Mutating a minibinder against a TIGR04076 family protein

The target is a TIGR04076 family protein from Vallitalea pronyensis.

Target sequence: MSKCRITVIKRMLNEDLANAYCKRPEICSVFTDNQTFMVDSPQKPLGFCDGAWDCISHYVFAFLHGGGDFYTGWMKDENTMIACCNDGVRPVVFKLERVD

Starting binder sequence: SEKERIVREVTEYIIEQARKGVKLSKEELESLINSFVKILARYLSFGELLKIAEEIMKENKYYGKIFLKYVKELN

This is the structural model for those sequences.
């Protein structure tokens, strides 16, 4: 039975955009560096940001069902995907891994 | 069985996404549908995949055409 491991691998701040358009530029406070979620169902894990989930949940679903190789030949490891949340100023980058 | 569960859950997921008309870019949708075609192809014949393509087309012609495209590319 396949599971999916979700790891917060990078929290970013586009400082130029934050300084130009935002009142208080700061990185995302919802997630922490290297935070890990092990999921075995399509349901959003407790504490996972809704906007981020909407961006990645289809990859998670595919991994849970033994899929992968998104954008055929793009990823070095067909069991891995890199995706980010919906925030253009302070993106959170996730590593998604199929765990068999 | 696990195989029967996978086929059911993936098929239902695709049909539900087609019914809702989920807003993904063309590239994202093609990548996702291709991944699901490959999952289903492990367990289903070409003819069974064609029947699923017809079911998807009843819900959303665009999704069904993409599914059919990737079914045909399996050969």
């Amino acid at each position: 039975m396949s599971k999916c491991r979700i790891t917060v691998i990078k929290r970013m701040l586009n400082e130029d955009l934050a300084n130009a358009y935002c009142k208080r530029p700061e990185i995302c406070s919802v997630f922490t560096d290297n935070q890990t979620f092990m999921v075995d169902s399509p349901q959003k894990p407790l504490g996972f940001c809704d906007g981020a989930w909407d961006c990645i949940s289809h990859y998670v679903f595919a991994f849970l069902h033994g899929g992968g190789d998104f954008y055929t030949g793009w990823m070095k490891d067909e069991n891995t995907m890199i995706a980010c949340c919906n925030d253009g100023v302070r993106p959170v980058v996730f590593k998604l891994e199929r765990v068999d | 069985s696990e195989k029967e569960r996978i086929v059911r859950e993936v098929t239902e997921y695709i049909i539900e996404q087609a019914r809702k008309g989920v807003k993904l870019s063309k590239e994202e949708l093609e990548s996702l549908i291709n991944s699901f075609v490959k999952i289903l192809a492990r367990y289903l014949s070409f003819g069974e995949l064609l029947k699923i393509a017809e079911e998807i087309m009843k819900e959303n012609k665009y999704y069904g055409k993409i599914f059919l495209k990737y079914v045909k590319e399996l050969n």

All structures and outcomes here come from computed predictions of the interface, with no affinity measured.

1. What does N34H/S35Y do to the starting design, the first baseline? Predicted binding is greatly reduced. In binder helix 2, N34 hydrogen-bonds to target T72, while S35 bonds to the backbone of target G68 and rests against F70. The variant has no reliable placement. Tyrosine may be too large here, though either mutation could be responsible.

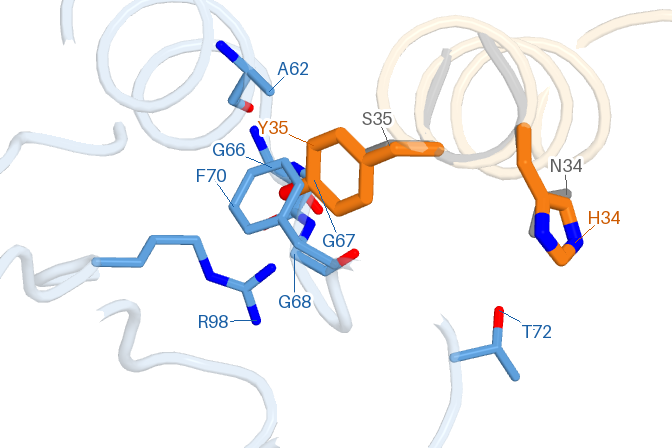
N34H/S35Y overlaid on the baseline pose near target G68, F70 and T72, with old side chains gray, new ones orange and target residues blue. Throughout, dashed lines are the polar contacts of just the one model drawn; the text follows the consensus of the predictions, so the two can differ.

2. Does reversing two charges with E55R/E59K matter? Predicted binding is essentially unchanged, and the baseline stays. Neither helix 3 position keeps contact with the target before or after, which probably explains the tolerance.

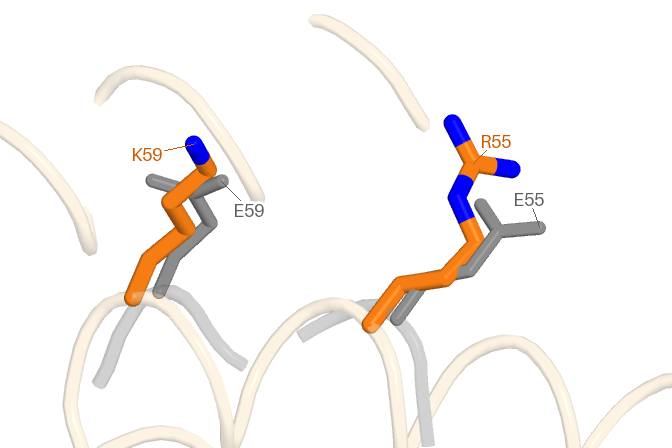
E55R/E59K, with no target residue near enough to draw.

3. How does Y13M/K38G fare? It is predicted to diminish binding sharply. The binder gives up the Y13 ring that lies against target F61 and the K38 charge that pairs with target D69. Glycine may also loosen helix 2, but the modelled complex is too uncertain to show new contacts.

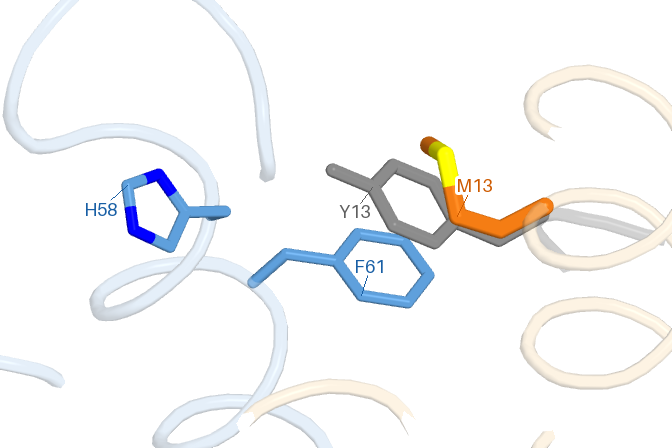
Y13M beside target H58 and F61.

4. What follows from I6D/L24V? Predicted binding is much reduced, with no dependable pose. In the baseline, I6 on helix 1 leans on target H65, and loop residue L24 grazes target H58. A short, charged aspartate is plausibly a poor substitute for the nonpolar surface of isoleucine.

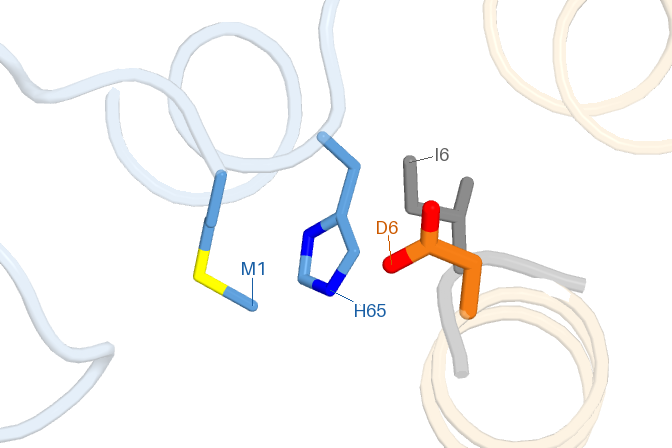
I6D beside target M1 and H65.

5. What about L32I/I39H, both in helix 2? The pair greatly reduces predicted binding. Binder L32 ordinarily meets target H58, and I39 covers target H65, G66 and G67. Glycines let a partner approach their backbone closely, so a polar ring may fit badly there, although the variant cannot be placed firmly enough to tell.

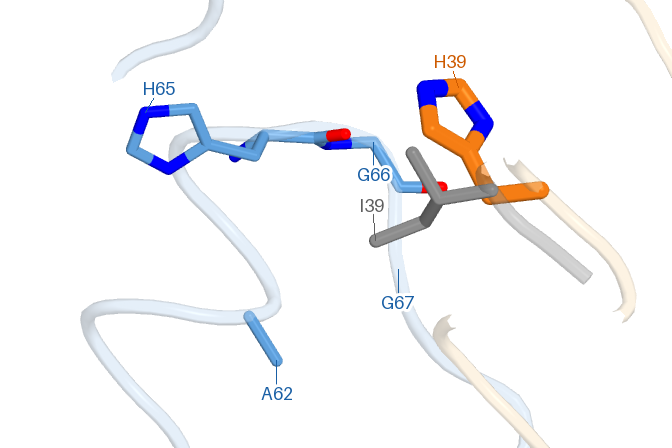
I39H near target A62, H65, G66 and G67.

6. How does the design respond to V10E/E27M? Predicted binding falls steeply, and no convincing arrangement emerges. Binder V10 sits against target H65 in the baseline, whereas E27 only brushes target Y71. Burying a charge at position 10 is the likelier cause, but it is not tested alone.

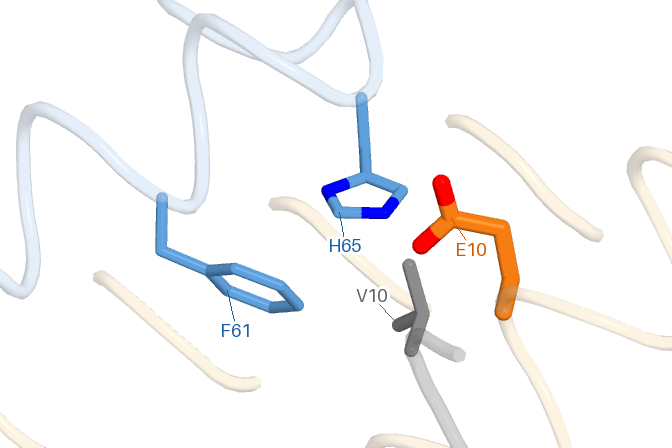
V10E beside target F61 and H65.

7. What happens with L24Y/S35V? Predicted binding is greatly improved, and this variant becomes the baseline. Binder Y24 rests on target H58, which leucine hardly reaches. V35 gives up serine's hydrogen bond to target G68 but fits against G67 and F70, suggesting that this spot suits a small nonpolar group. Binder E28 also gains contact with target Y71.

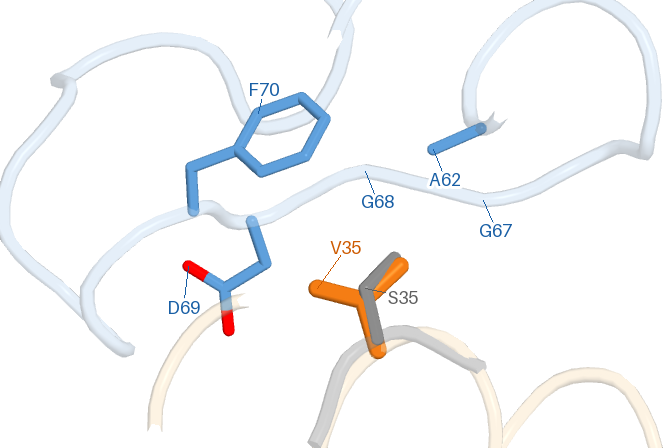
S35V among target A62, G67, G68, D69 and F70.

8. Where does E9I/L32P lead? It is predicted to diminish binding severely, leaving the binder's position unresolved. Isoleucine cannot make the hydrogen bond from binder E9 to target H65. Proline replaces the leucine touching target H58 and, lacking a backbone amide hydrogen, may distort helix 2.

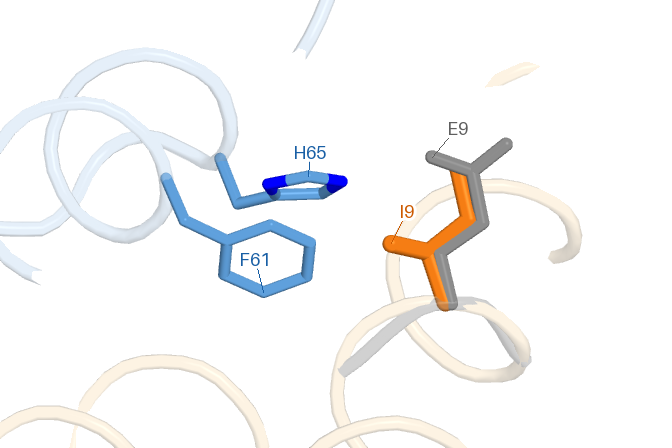
E9I overlaid on the baseline pose, with target F61 and H65.

9. What is the effect of E2M/S31E? Predicted binding is strongly reduced. Binder M2 still touches target M1, and E31 keeps serine's packing and backbone hydrogen bond with target Y71 while adding F70. Elsewhere, binder E28 loses target Y71 and binder I39 loses target G66, so the longer side chain may displace helix 2.

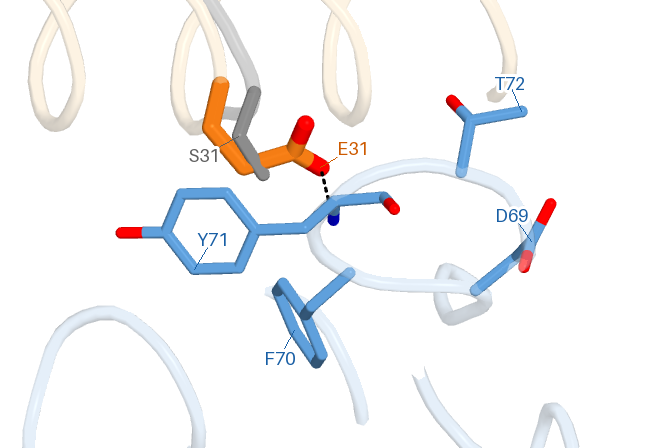
S31E near target D69, F70, Y71 and T72.

10. How does Y24V/S31L compare with the baseline? Predicted binding is far weaker. Binder V24 no longer holds target H58, and L31 touches target Y71 without serine's hydrogen bond. Binder E2, E28 and V35 lose target M1, Y71 and G67, respectively. Together with the previous variant, this suggests that position 31 prefers a small side chain.

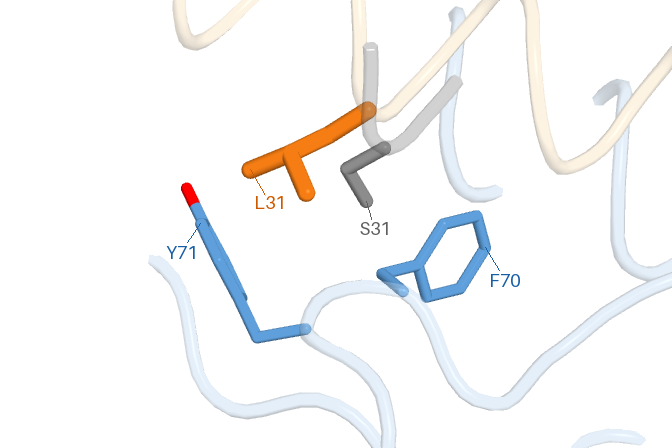
S31L beside target F70 and Y71.

11. What comes of E2Q/I39D? Predicted binding drops markedly. Binder D39 only skims the target stretch from H65 to G67 that isoleucine covers, Q2 scarcely reaches target M1, and E28 loses target Y71. As with the earlier histidine, a polar replacement for I39 seems unsuitable, though neither is tested alone.

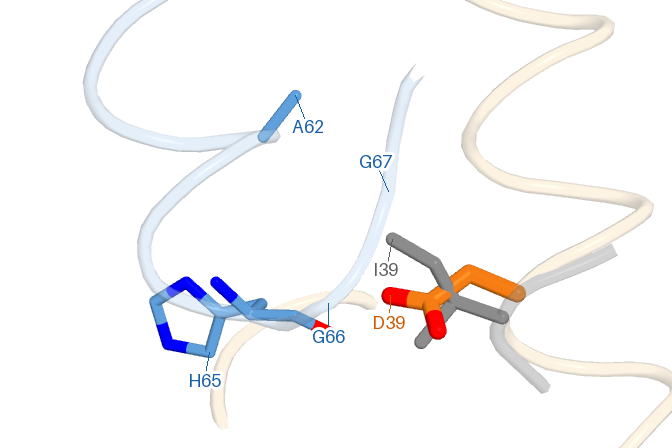
I39D near target A62, H65, G66 and G67.

12. Does Y24L/E54K make a difference? Predicted binding is about the same, so the baseline keeps Y24. The restored leucine only grazes target H58, binder E2 and E28 lose target M1 and Y71, and position 54 remains without a lasting contact. Unless E54K hides a loss, S35V probably supplies most of the gain in variant 7.

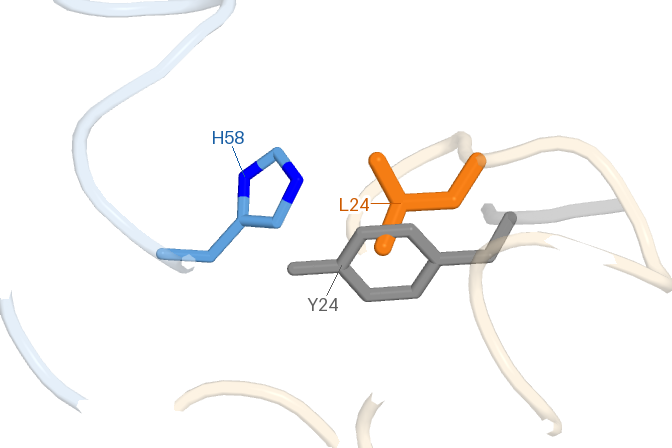
Y24L beside target H58.

13. What do the larger rings of Y13W/F36W do? They are predicted to diminish binding greatly. Binder W13 keeps target F61 and adds H58, but W36 loses phenylalanine's hold on target F61 and A62. Binder L32 gains target F70, while E2 and I39 lose target M1 and G66. Tryptophan may not fit the space that F36 fills.

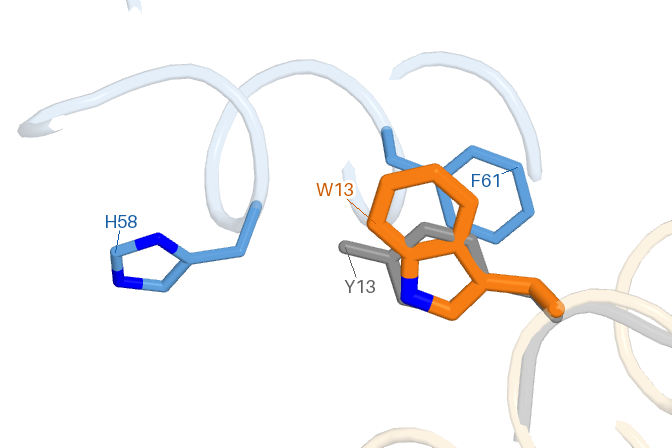
Y13W beside target H58 and F61.

14. And the two methionines of E2M/E28M? Predicted binding is reduced. Binder position 2 still meets target M1, M28 extends from target Y71 to H58 and Y59, and L32 picks up target F70. These contacts do not explain the decline, and they show that added packing need not improve a prediction.

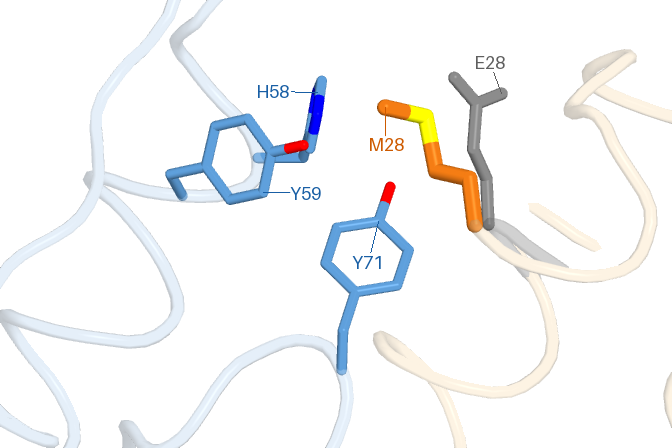
E28M near target H58, Y59 and Y71.

15. How does E28R/F36I turn out? It diminishes predicted binding. Binder R28 hydrogen-bonds to target Y71 where glutamate packs, but I36 fails to hold target F61 and A62. Binder E2 and I39 again lose target M1 and G66. Both larger and smaller replacements lose the contacts of F36, suggesting that its shape matters.

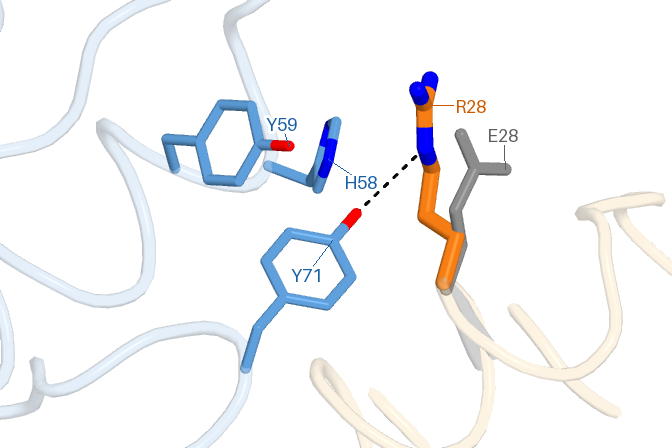
E28R near target H58, Y59 and Y71.

16. What does K3P/T11V do in helix 1? Predicted binding is improved, making this the baseline. Neither position engages the target steadily before or after, and binder E2 and E28 lose their packing on target M1 and Y71, so contacts offer no explanation. Proline near a helix start or a less polar residue 11 might favor the binder's fold.

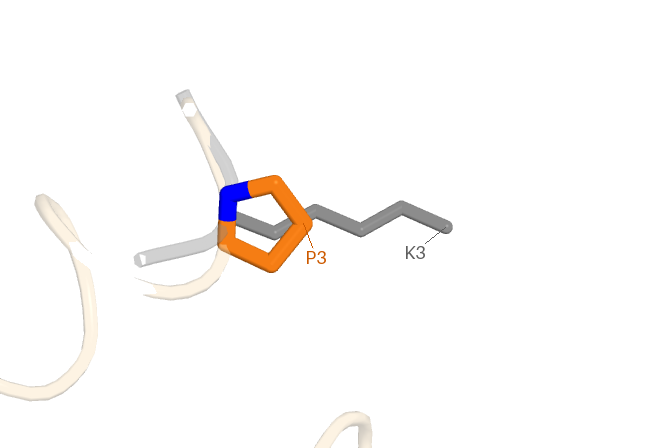
K3P, with no target residue within drawing range.

17. Does E55R/Y62R shift anything? Predicted binding is effectively unchanged, and neither mutation is kept. These positions in binder helices 3 and 4 form no persistent target contact in either design. Binder R5 loses its contact with target M1 at no evident cost.

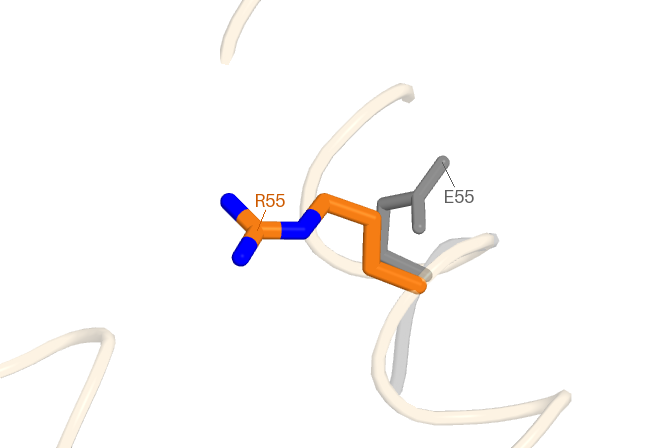
E55R, with no target residue close enough to appear.

18. What results from E2L/F46L? The pair is predicted to boost binding and joins the baseline. Binder L2 settles against target M1, which E2 now only brushes, and binder I6 gains M1 too. A small hydrophobic cluster may help, yet both variants with methionine at position 2 lose ground. F46L, out of contact in helix 3, could also contribute.

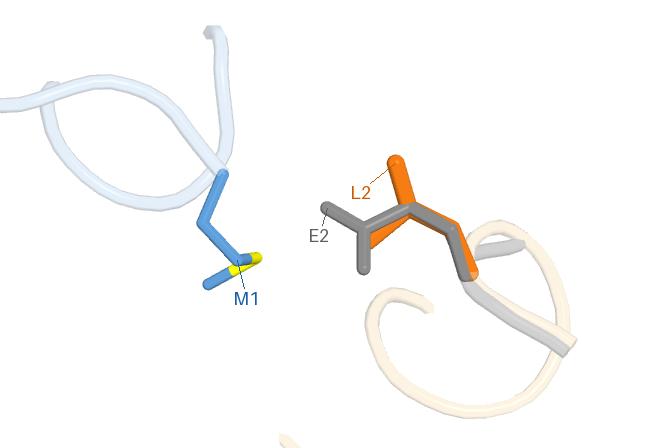
E2L beside target M1.

19. How does I6T/E27L perform? Predicted binding is greatly reduced. Binder T6 keeps target H65 but loses M1, while L27 makes fuller contact with target Y71 than glutamate does. As with I6D, a smaller, more polar residue 6 may weaken the nonpolar face of helix 1, though E27L could share the blame.

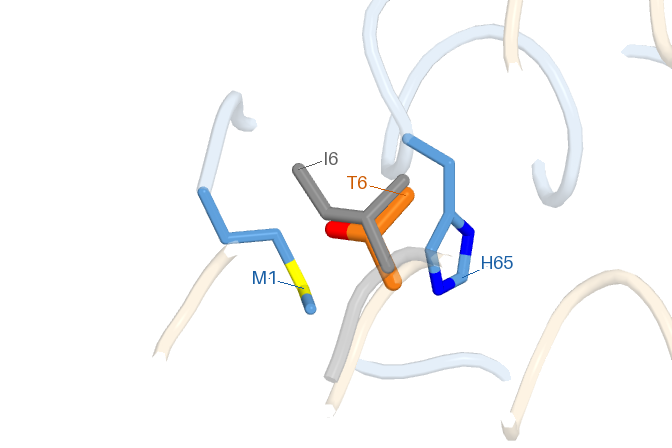
I6T beside target M1 and H65.

The best design is variant 18, which carries E2L/K3P/T11V/L24Y/S35V/F46L relative to the start. Its predicted binding is greatly improved over the starting design, and its interface is modelled with confidence.

Final binder sequence: SLPERIVREVVEYIIEQARKGVKYSKEELESLINVFVKILARYLSLGELLKIAEEIMKENKYYGKIFLKYVKELN

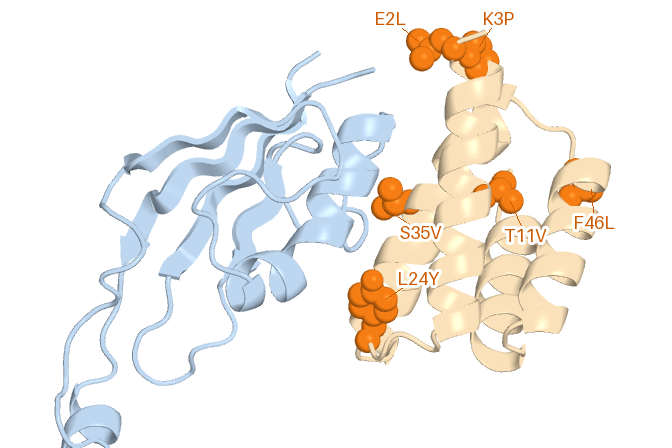
The whole final complex, with the target pale blue, the binder pale orange and side chains that differ from the start as orange spheres.

What does this target want from a binder? The predictions favor two helices presenting a closely fitted, mostly nonpolar face. On binder helix 2, that means a compact valine at 35 against target G67 and F70, phenylalanine at 36 against target F61 and A62, isoleucine at 39 along target H65 to G67, and leucine at 32 against target H58. On helix 1, aliphatic I6 and V10 meet target H65, L2 and I6 meet target M1, and aromatic Y13 meets target H58 and F61. The binder's loop accepts tyrosine or leucine at 24.

Around this face, the favored design keeps hydrogen bonds from binder E9 to target H65, E28 to target H58 and Y59, and N34 to target T72. Binder S31 and R42 bond to the target backbone at Y71 and G66, respectively.

The predictions disfavor variants with polar or charged residues at binder positions 6, 10 or 39, longer side chains at 31, a bulky ring at 35, tryptophan or isoleucine at 36, or proline within helix 2. Charge reversals on helix 3 make little difference. Because every variant pairs two mutations, these preferences for single positions remain inferences.